The starting design is a 79-residue helical minibinder, and the prediction cannot place it reliably anywhere on its target, a STAS domain-containing protein from Halothiobacillus.

Target sequence: MDEQSMSESITLVTEPGKIMLRGALVRSQIERLASFDLPELDGQVPGTRMEVALGQVRAIDTAGLAFLLCWQSQAAARSVSVRYTHPPKALQPMMTVYGLKDLLAVDGL

Starting binder: SALEERVEEIVLRMGKNDFKEVENDKNLSDDEKEDLIEDIIGVVTFGLKDLPKEEIMEALKDFSEDEDLIEELIDKMLA

Folding the sequences together gives this model.
């Protein structure tokens, strides 16, 4: 197994209040996930913020964007805000096309 | 909630746009289109998962003529 093969698969590294996503956040990899739910949410205090770092996300498509929206919605249902940091460059054009600037909380966008 | 409803609307819109692009892609075989459409159904179902199953089925009915397949994919995703 080499780094290229591992870098396409979605992996998560979690710590209190922060998730680091890695890999290709694309339709084919998202469907391979054992769970689509935002991890660590049950342990997060209502009224606080979770950071989801995207700095090691190598690719994103519209399925990936939908995934981030759904996580933000799950968190909001428990009064937890989500902030997406270090977005891949491809995220900005998609947010523009779908008018998501006021909906998806992404740093620098 | 208002945020949840907005996310559901956008996810469905994104899924419909992806579906249209797949259907119109002349470089895809019929089998490739079917696989991609099933993937799209899965992602949209996840985005709509707080809705009653009947509403999810209605939202996705135009994605395939095979209603039993749509229901199976919804059941798998929501399991």
């Amino acid at each position: 197994m080499d780094e290229q093969s591992m870098s396409e698969s979605i992996t998560l590294v979690t710590e209190p209040g922060k998730i680091m996503l890695r890999g290709a956040l694309v339709r084919s990899q998202i469907e391979r996930l054992a769970s689509f739910d935002l991890p660590e949410l049950d342990g997060q205090v209502p009224g606080t913020r979770m950071e989801v770092a995207l700095g090691q996300v190598r690719a994103i498509d519209t399925a990936g964007l939908a995934f981030l929206l759904c996580w933000q919605s799950q968190a909001a249902a428990r009064s937890v805000s989500v902030r997406y940091t270090h977005p891949p460059k491809a995220l900005q054009p998609m947010m523009t096309v779908y008018g998501l600037k006021d909906l998806l909380a992404v740093d620098g966008l | 909630s208002a945020l949840e409803e907005r996310v559901e609307e956008i996810v469905l819109r994104m899924g419909k746009n992806d579906f249209k692009e797949v259907e119109n892609d002349k470089n895809l075989s019929d089998d490739e289109k079917e696989d991609l459409i099933e993937d799209i159904i899965g992602v949209v179902t996840f985005g709509l998962k707080d809705l009653p199953k009947e509403e999810i089925m209605e939202a996705l009915k135009d994605f395939s003529e095979d209603e039993d397949l749509i229901e199976e994919l919804i059941d798998k995703m929501l399991a």

All structures and binding effects described here are computed, with none measured in a laboratory. Mutations are always in the binder, and each mutant is compared with the baseline, the best design up to that point.

## Mutant 1: positions 11 and 39

Provided Val11→Ile in helix 1 and Asp39→Leu in helix 2 are present, the binder's hold is predicted to loosen. Both mutations add hydrocarbon, but neither the start nor the mutant docks convincingly, so contacts cannot explain the loss. The start remains the baseline.

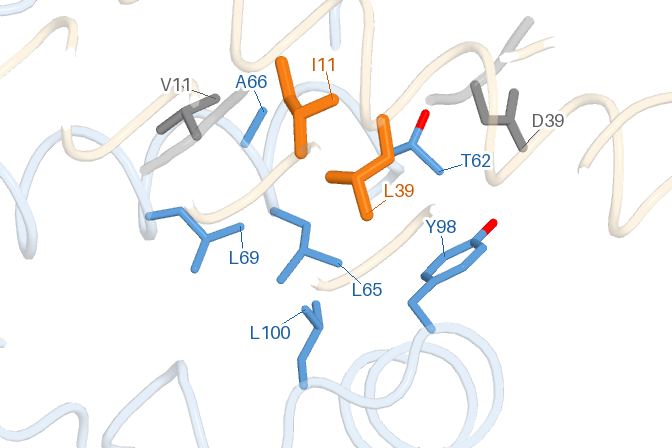
Val11→Ile and Asp39→Leu, with the old binder laid onto the new pose, old side chains gray, new ones orange, and target residues including Ala66 and Leu69 blue. Each close-up shows one of several predicted models, with close polar atoms joined by dashes; the discussion ignores those that don't recur across predictions.

## Mutant 2: positions 4 and 11

The Glu4→Lys, Val11→Ile mutant is a keeper, predicted to bind better, and becomes the baseline. Helix 1 now has a defined seat: its Ile11 rests on target Ala66, while its Lys4 only grazes target Ser73. Alanine's small side chain leaves room for a larger nonpolar partner, though neither mutation can be credited alone.

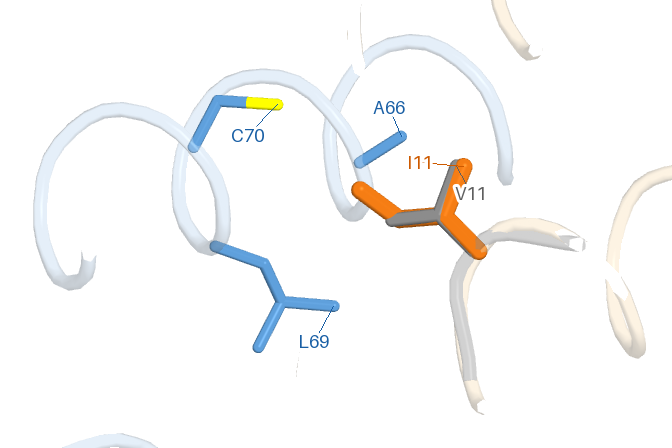
Val11→Ile beside target Ala66, Leu69 and Cys70.

## Mutant 3: positions 39 and 43

With Asp39→Leu and Val43→Tyr, predicted binding comes out weaker than for the baseline. In helix 2, Asp39 lies against target Arg27 and Val43 against target Ala63, but the mutant has no dependable placement. Tyrosine may be too bulky for valine's space.

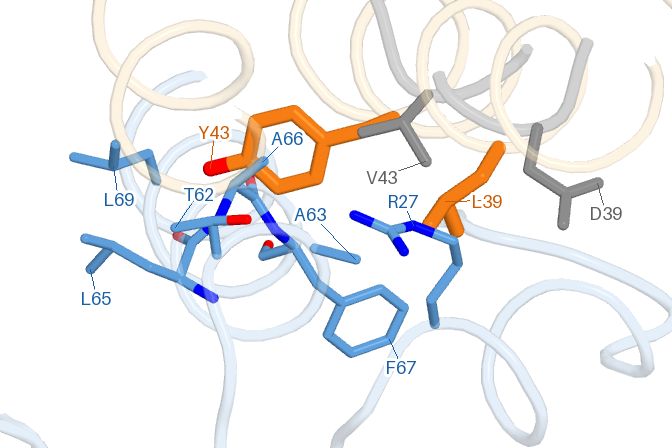
Asp39→Leu and Val43→Tyr laid onto the baseline pose, near target Arg27, Ala63 and Phe67.

## Mutant 4: positions 36 and 39

Once Leu36→Glu and Asp39→Leu are in place, the modelled hold tightens, and both join the baseline. Binder Leu36 hardly reaches target Arg27, whereas glutamate forms a salt bridge with it. Binder Asp39 puts a negative charge near target Glu31, whereas leucine packs against both Arg27 and Glu31. Adding an attraction and removing a repulsion plausibly outweigh the lost salt bridge between binder Arg6 and target Asp102.

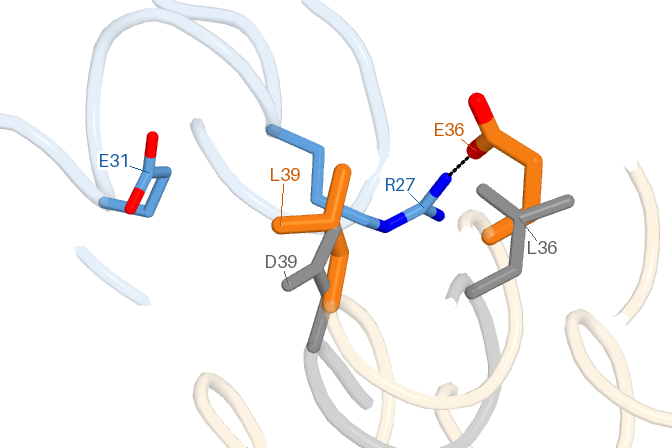
Leu36→Glu and Asp39→Leu beside target Arg27 and Glu31.

## Mutant 5: positions 7 and 36

The Val7→Glu, Glu36→Asp mutant is dropped, as it is predicted to bind worse. Binder position 7 trades packing on target Leu69 and Ser73 for a hydrogen bond to that serine, bringing a charge beside a nonpolar patch. Binder Asp36 keeps the bridge to target Arg27 but sits near the like charge of target Glu31. Either cost could outweigh the new hydrogen bonding.

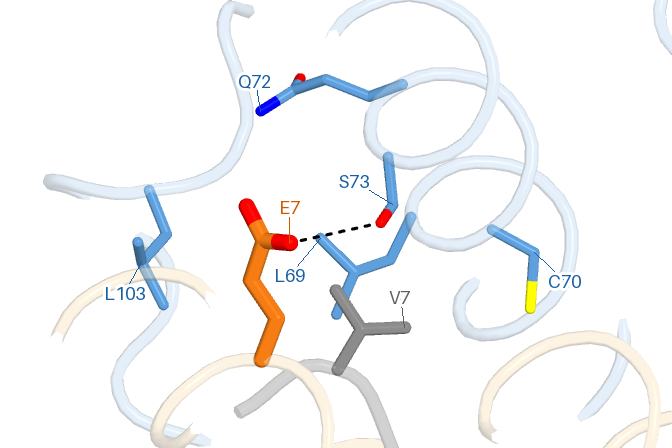
Val7→Glu near target Leu69, Ser73 and Leu103.

## Mutant 6: positions 3 and 6

With Leu3→Phe and Arg6→Val, computed binding falls below the baseline's. Both positions, early in helix 1, still touch target Leu103, and the phenylalanine also reaches target Gln72, Ser73 and Ala76. The contacts do not explain the loss: touching more of the target need not improve a design.

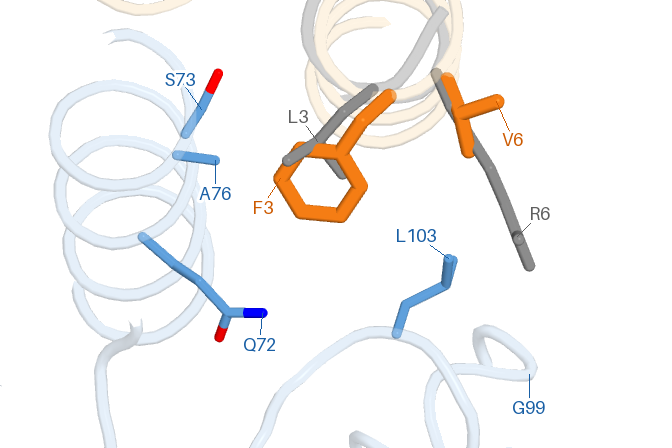
Leu3→Phe and Arg6→Val near target Gln72, Ser73, Ala76 and Leu103.

## Mutant 7: positions 39 and 40

Given Leu39→Phe and Ile40→Val, the binder's grip is expected to loosen. The ring extends the packing at position 39 to target Ile30 and Ala63. However, the shorter valine loses steady contact with target Arg27, and binder Asp18 loses its salt bridge to the same arginine. Disturbing these partners may cost more than the ring gains.

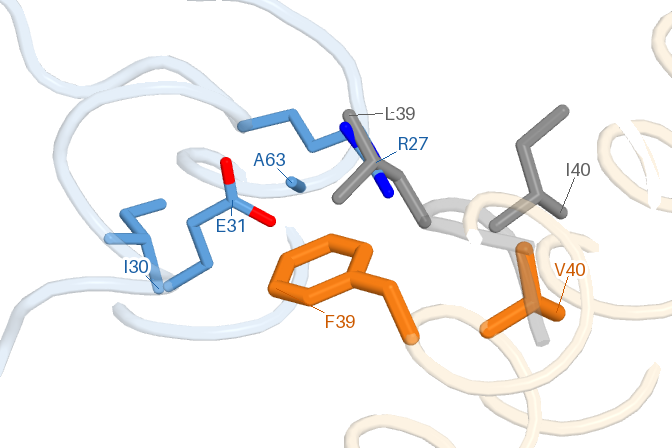
Leu39→Phe and Ile40→Val beside target Arg27, Ile30, Glu31 and Ala63.

## Mutant 8: positions 14 and 43

The Met14→Phe, Val43→Met mutant is one to drop, with far worse predicted binding. In the baseline, Met14 nestles among target Thr62, Leu65, Ala66 and Tyr98, and Val43 meets target Ala63. With both enlarged, the binder finds no reliable seat. Crowding is a reasonable guess, but either position could be responsible.

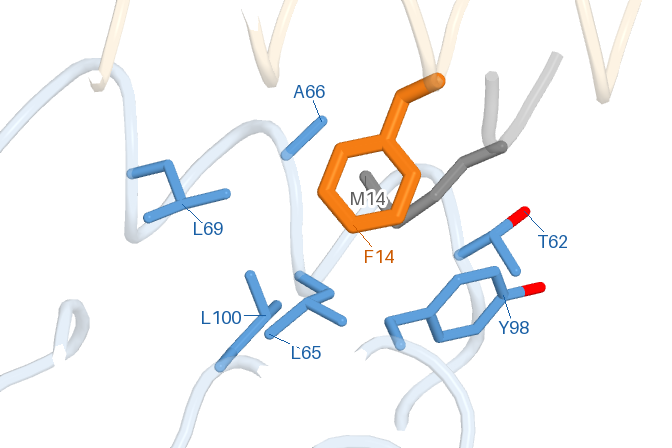
Met14→Phe with target Thr62, Leu65, Ala66 and Tyr98.

## Mutant 9: positions 3 and 13

With Leu3→His and Arg13→Leu, predicted binding comes out about equal, so the baseline stays. Histidine preserves the contact with target Leu103. Binder Leu13 still leans on target Tyr98 but cannot make arginine's hydrogen bond to its backbone, which suggests that this bond is dispensable.

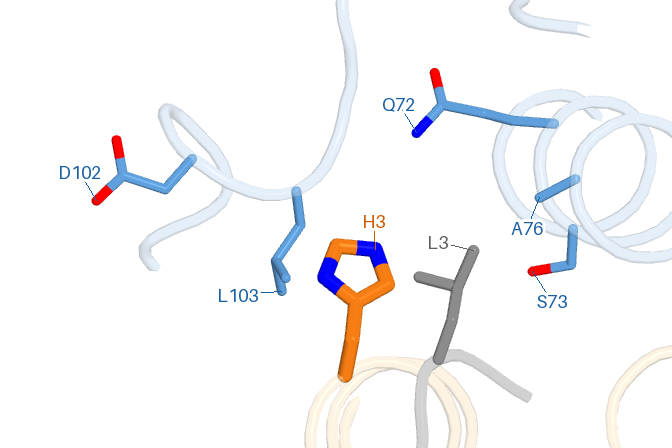
Leu3→His near target Gln72, Ser73 and Leu103.

## Mutant 10: positions 36 and 39

When Glu36→Asp and Leu39→Pro are present, the predicted hold loosens sharply. The baseline residues engage target Arg27 and Glu31, while the mutant cannot be placed with confidence. Proline lacks the backbone hydrogen that a helix needs for its internal bonding and probably distorts helix 2, although the shorter acid may contribute.

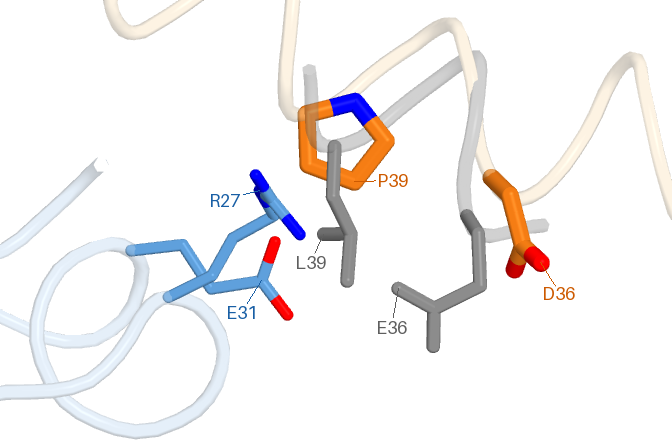
Glu36→Asp and Leu39→Pro with target Arg27 and Glu31.

## Mutant 11: position 46

The Phe46→Lys mutant is a keeper, predicted to bind far better, and becomes the baseline. In helix 2, phenylalanine lies against target Phe36 and Cys70. Lysine retains the Phe36 contact and adds both a salt bridge to target Glu31 and a hydrogen bond to its backbone. Binder Val43 also gains packing on target Ile30, Glu31 and Phe36. Lysine's hydrocarbon stem and charged tip seem suited to this border between nonpolar and acidic surface, and may let the helix settle more snugly.

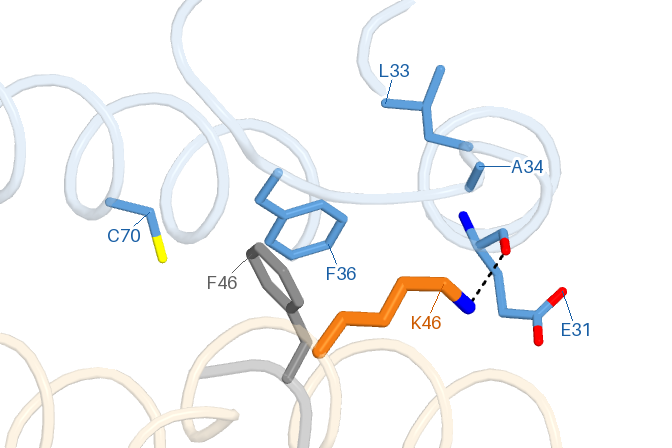
Phe46→Lys beside target Glu31, Phe36 and Cys70.

## Mutant 12: position 14

With Met14→Trp, modelled binding is about level with the baseline, which keeps methionine. Tryptophan still touches target Thr62, Leu65 and Tyr98, and exchanges Ala66 for Leu69 and Leu100. Meanwhile, binder Ile10 loses target Leu100, and binder Arg13 and Asn17 lose target Tyr98. The large ring apparently gains contacts at its neighbours' expense.

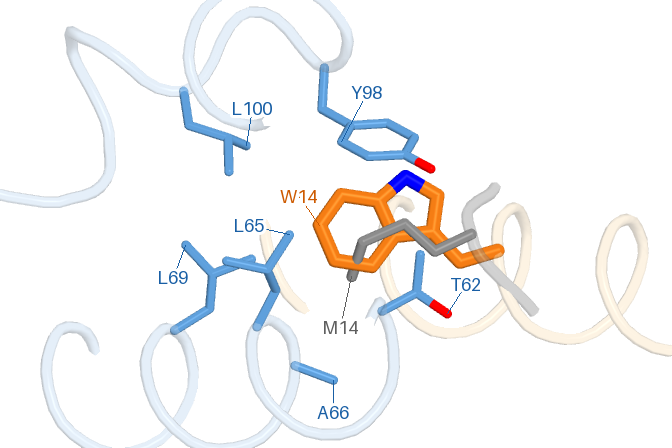
Met14→Trp among target Thr62, Leu65, Leu69, Tyr98 and Leu100.

## Mutant 13: positions 22 and 39

Provided Val22→His and Leu39→His are present, the hold is predicted to slacken. Binder position 22 only brushes target Arg27 either way. Binder His39 hydrogen-bonds to target Glu31 but gives up leucine's contact with target Ser28, and binder Val43 loses its own contact with Glu31. The new bond may not repay the lost packing.

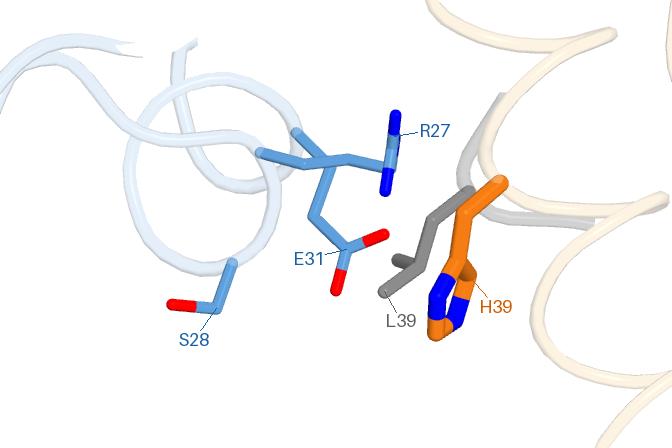
Leu39→His beside target Arg27, Ser28 and Glu31.

## Mutant 14: position 11

The Ile11→Phe mutant brings no real gain or loss in predicted binding and is not carried forward. The ring keeps target Ala66 and reaches target Phe36. Other helix 1 contacts shift, with Leu3 gaining target Leu69 and Met14 losing target Leu65, among changes that appear to cancel.

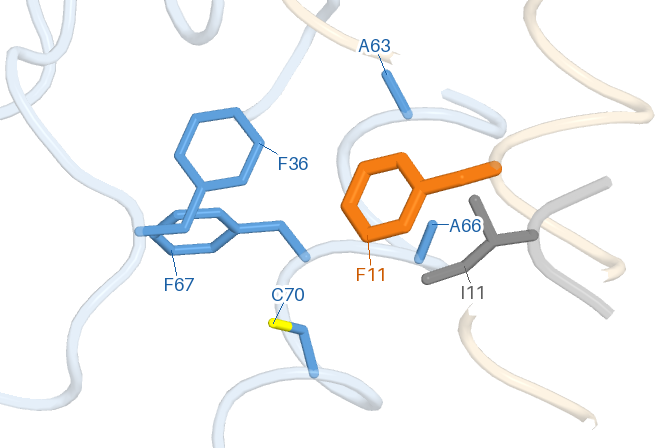
Ile11→Phe near target Phe36, Ala66 and Cys70.

## Mutant 15: position 40

With Ile40→Glu, predicted binding comes out far weaker than for the baseline. Packing against target Arg27 becomes a salt bridge, which looks attractive, yet binder Val43 loses target Ile30 and Glu31. In the baseline the arginine already pairs with binder Asp18 and Glu36, so another acid probably adds little while removing nonpolar support for helix 2.

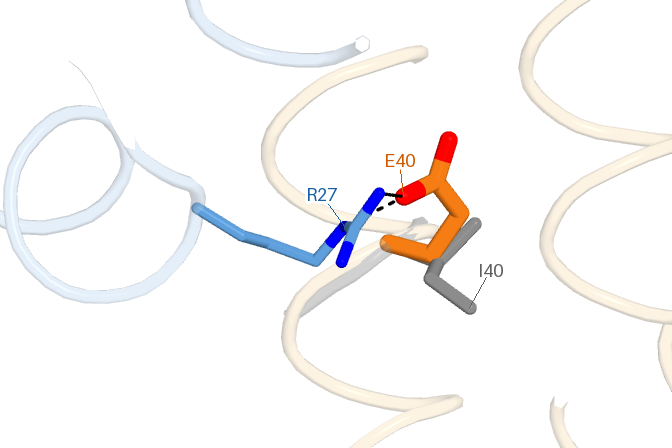
Ile40→Glu beside target Arg27.

## Mutant 16: positions 14 and 39

Once Met14→Leu and Leu39→Tyr are in place, the computed hold loosens greatly. Binder Leu14 touches the same target residues as methionine, and binder Tyr39 keeps target Arg27 and Glu31 while losing Ser28. These modest contact changes do not account for so large a loss, though side-chain shape may matter at either site.

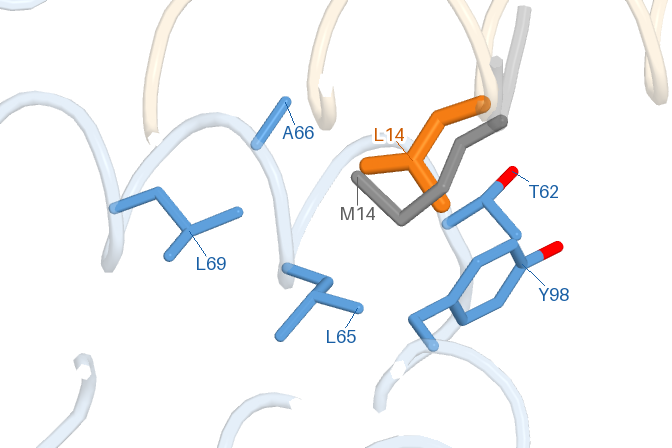
Met14→Leu among target Thr62, Leu65, Ala66 and Tyr98.

## Mutant 17: position 18

The Asp18→Ile mutant is discarded, being predicted to bind far worse. From helix 1, aspartate forms a salt bridge with target Arg27 and a hydrogen bond with target Thr62. Isoleucine's side chain can make neither, and the binder no longer docks reliably. This single mutation suggests that the aspartate anchors the interface.

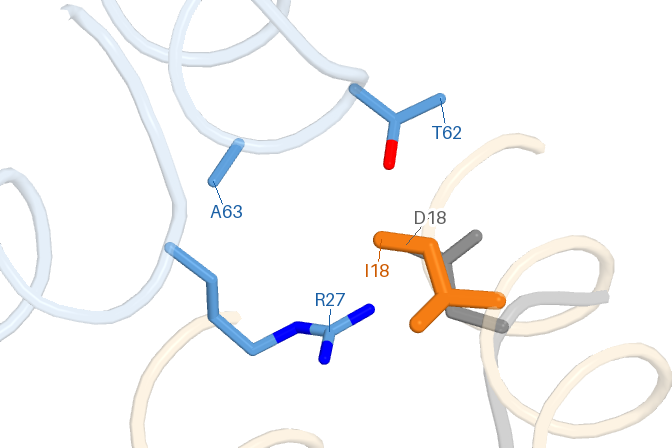
Asp18→Ile laid onto the baseline pose, near target Arg27, Thr62 and Ala63.

## Mutant 18: positions 13 and 46

With Arg13→Tyr and Lys46→Met, expected binding roughly matches the baseline, which stands. Binder position 13 still rests on target Tyr98. Methionine gives up lysine's bonds to target Glu31 and lies against target Ile30, Phe36, Ala66, Phe67 and Cys70, while binder Val43 loses some packing. Nonpolar contact may therefore substitute for the charge pair, although the tyrosine's share is unknown.

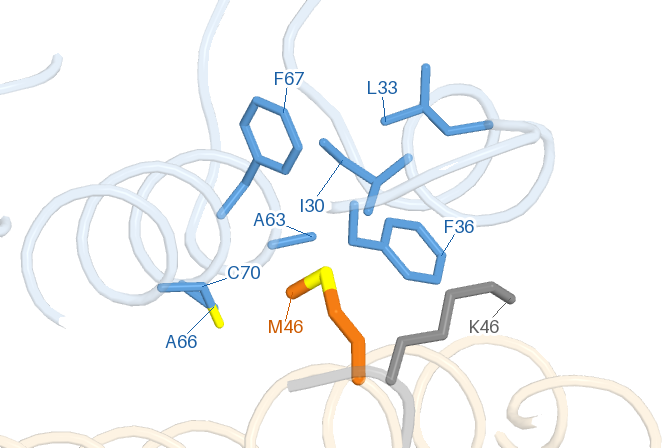
Lys46→Met among target Ile30, Phe36, Ala66, Phe67 and Cys70.

## What this target wants

The best design overall is mutant 11, which carries Glu4→Lys, Val11→Ile, Leu36→Glu, Asp39→Leu and Phe46→Lys. It has a confidently modelled interface and is predicted to bind far better than the start.

Final binder: SALKERVEEIILRMGKNDFKEVENDKNLSDDEKEDEIELIIGVVTKGLKDLPKEEIMEALKDFSEDEDLIEELIDKMLA

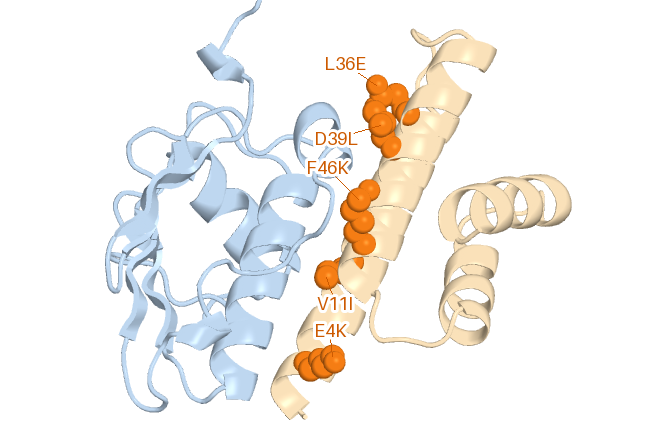
The whole final complex, with the target pale blue, the binder pale orange, and side chains that differ from the start as orange spheres.

On binder helix 1, the predictions favor nonpolar side chains at positions 7, 10, 11 and 14, covering the target surface around Leu65, Ala66 and Leu69. They also favor aspartate at 18, linking target Arg27 and Thr62. Phenylalanine at 11 and tryptophan at 14 are tolerated without benefit, and position 13 accepts varied residues against target Tyr98.

On helix 2, they favor glutamate at 36 to pair with target Arg27, with leucine at 39 and isoleucine at 40 packed against that same arginine. Position 43 does best with compact valine. Position 46 suits a long, flexible side chain: lysine reaching target Glu31, or possibly methionine.

The clearest things to avoid are replacing the binder's Asp18 with a nonpolar residue and putting an acid at 40, even one that forms a salt bridge. Paired mutations also caution, less directly, against an acid at 7, a shorter acid at 36, proline or aromatic rings at 39, and extra bulk at 43.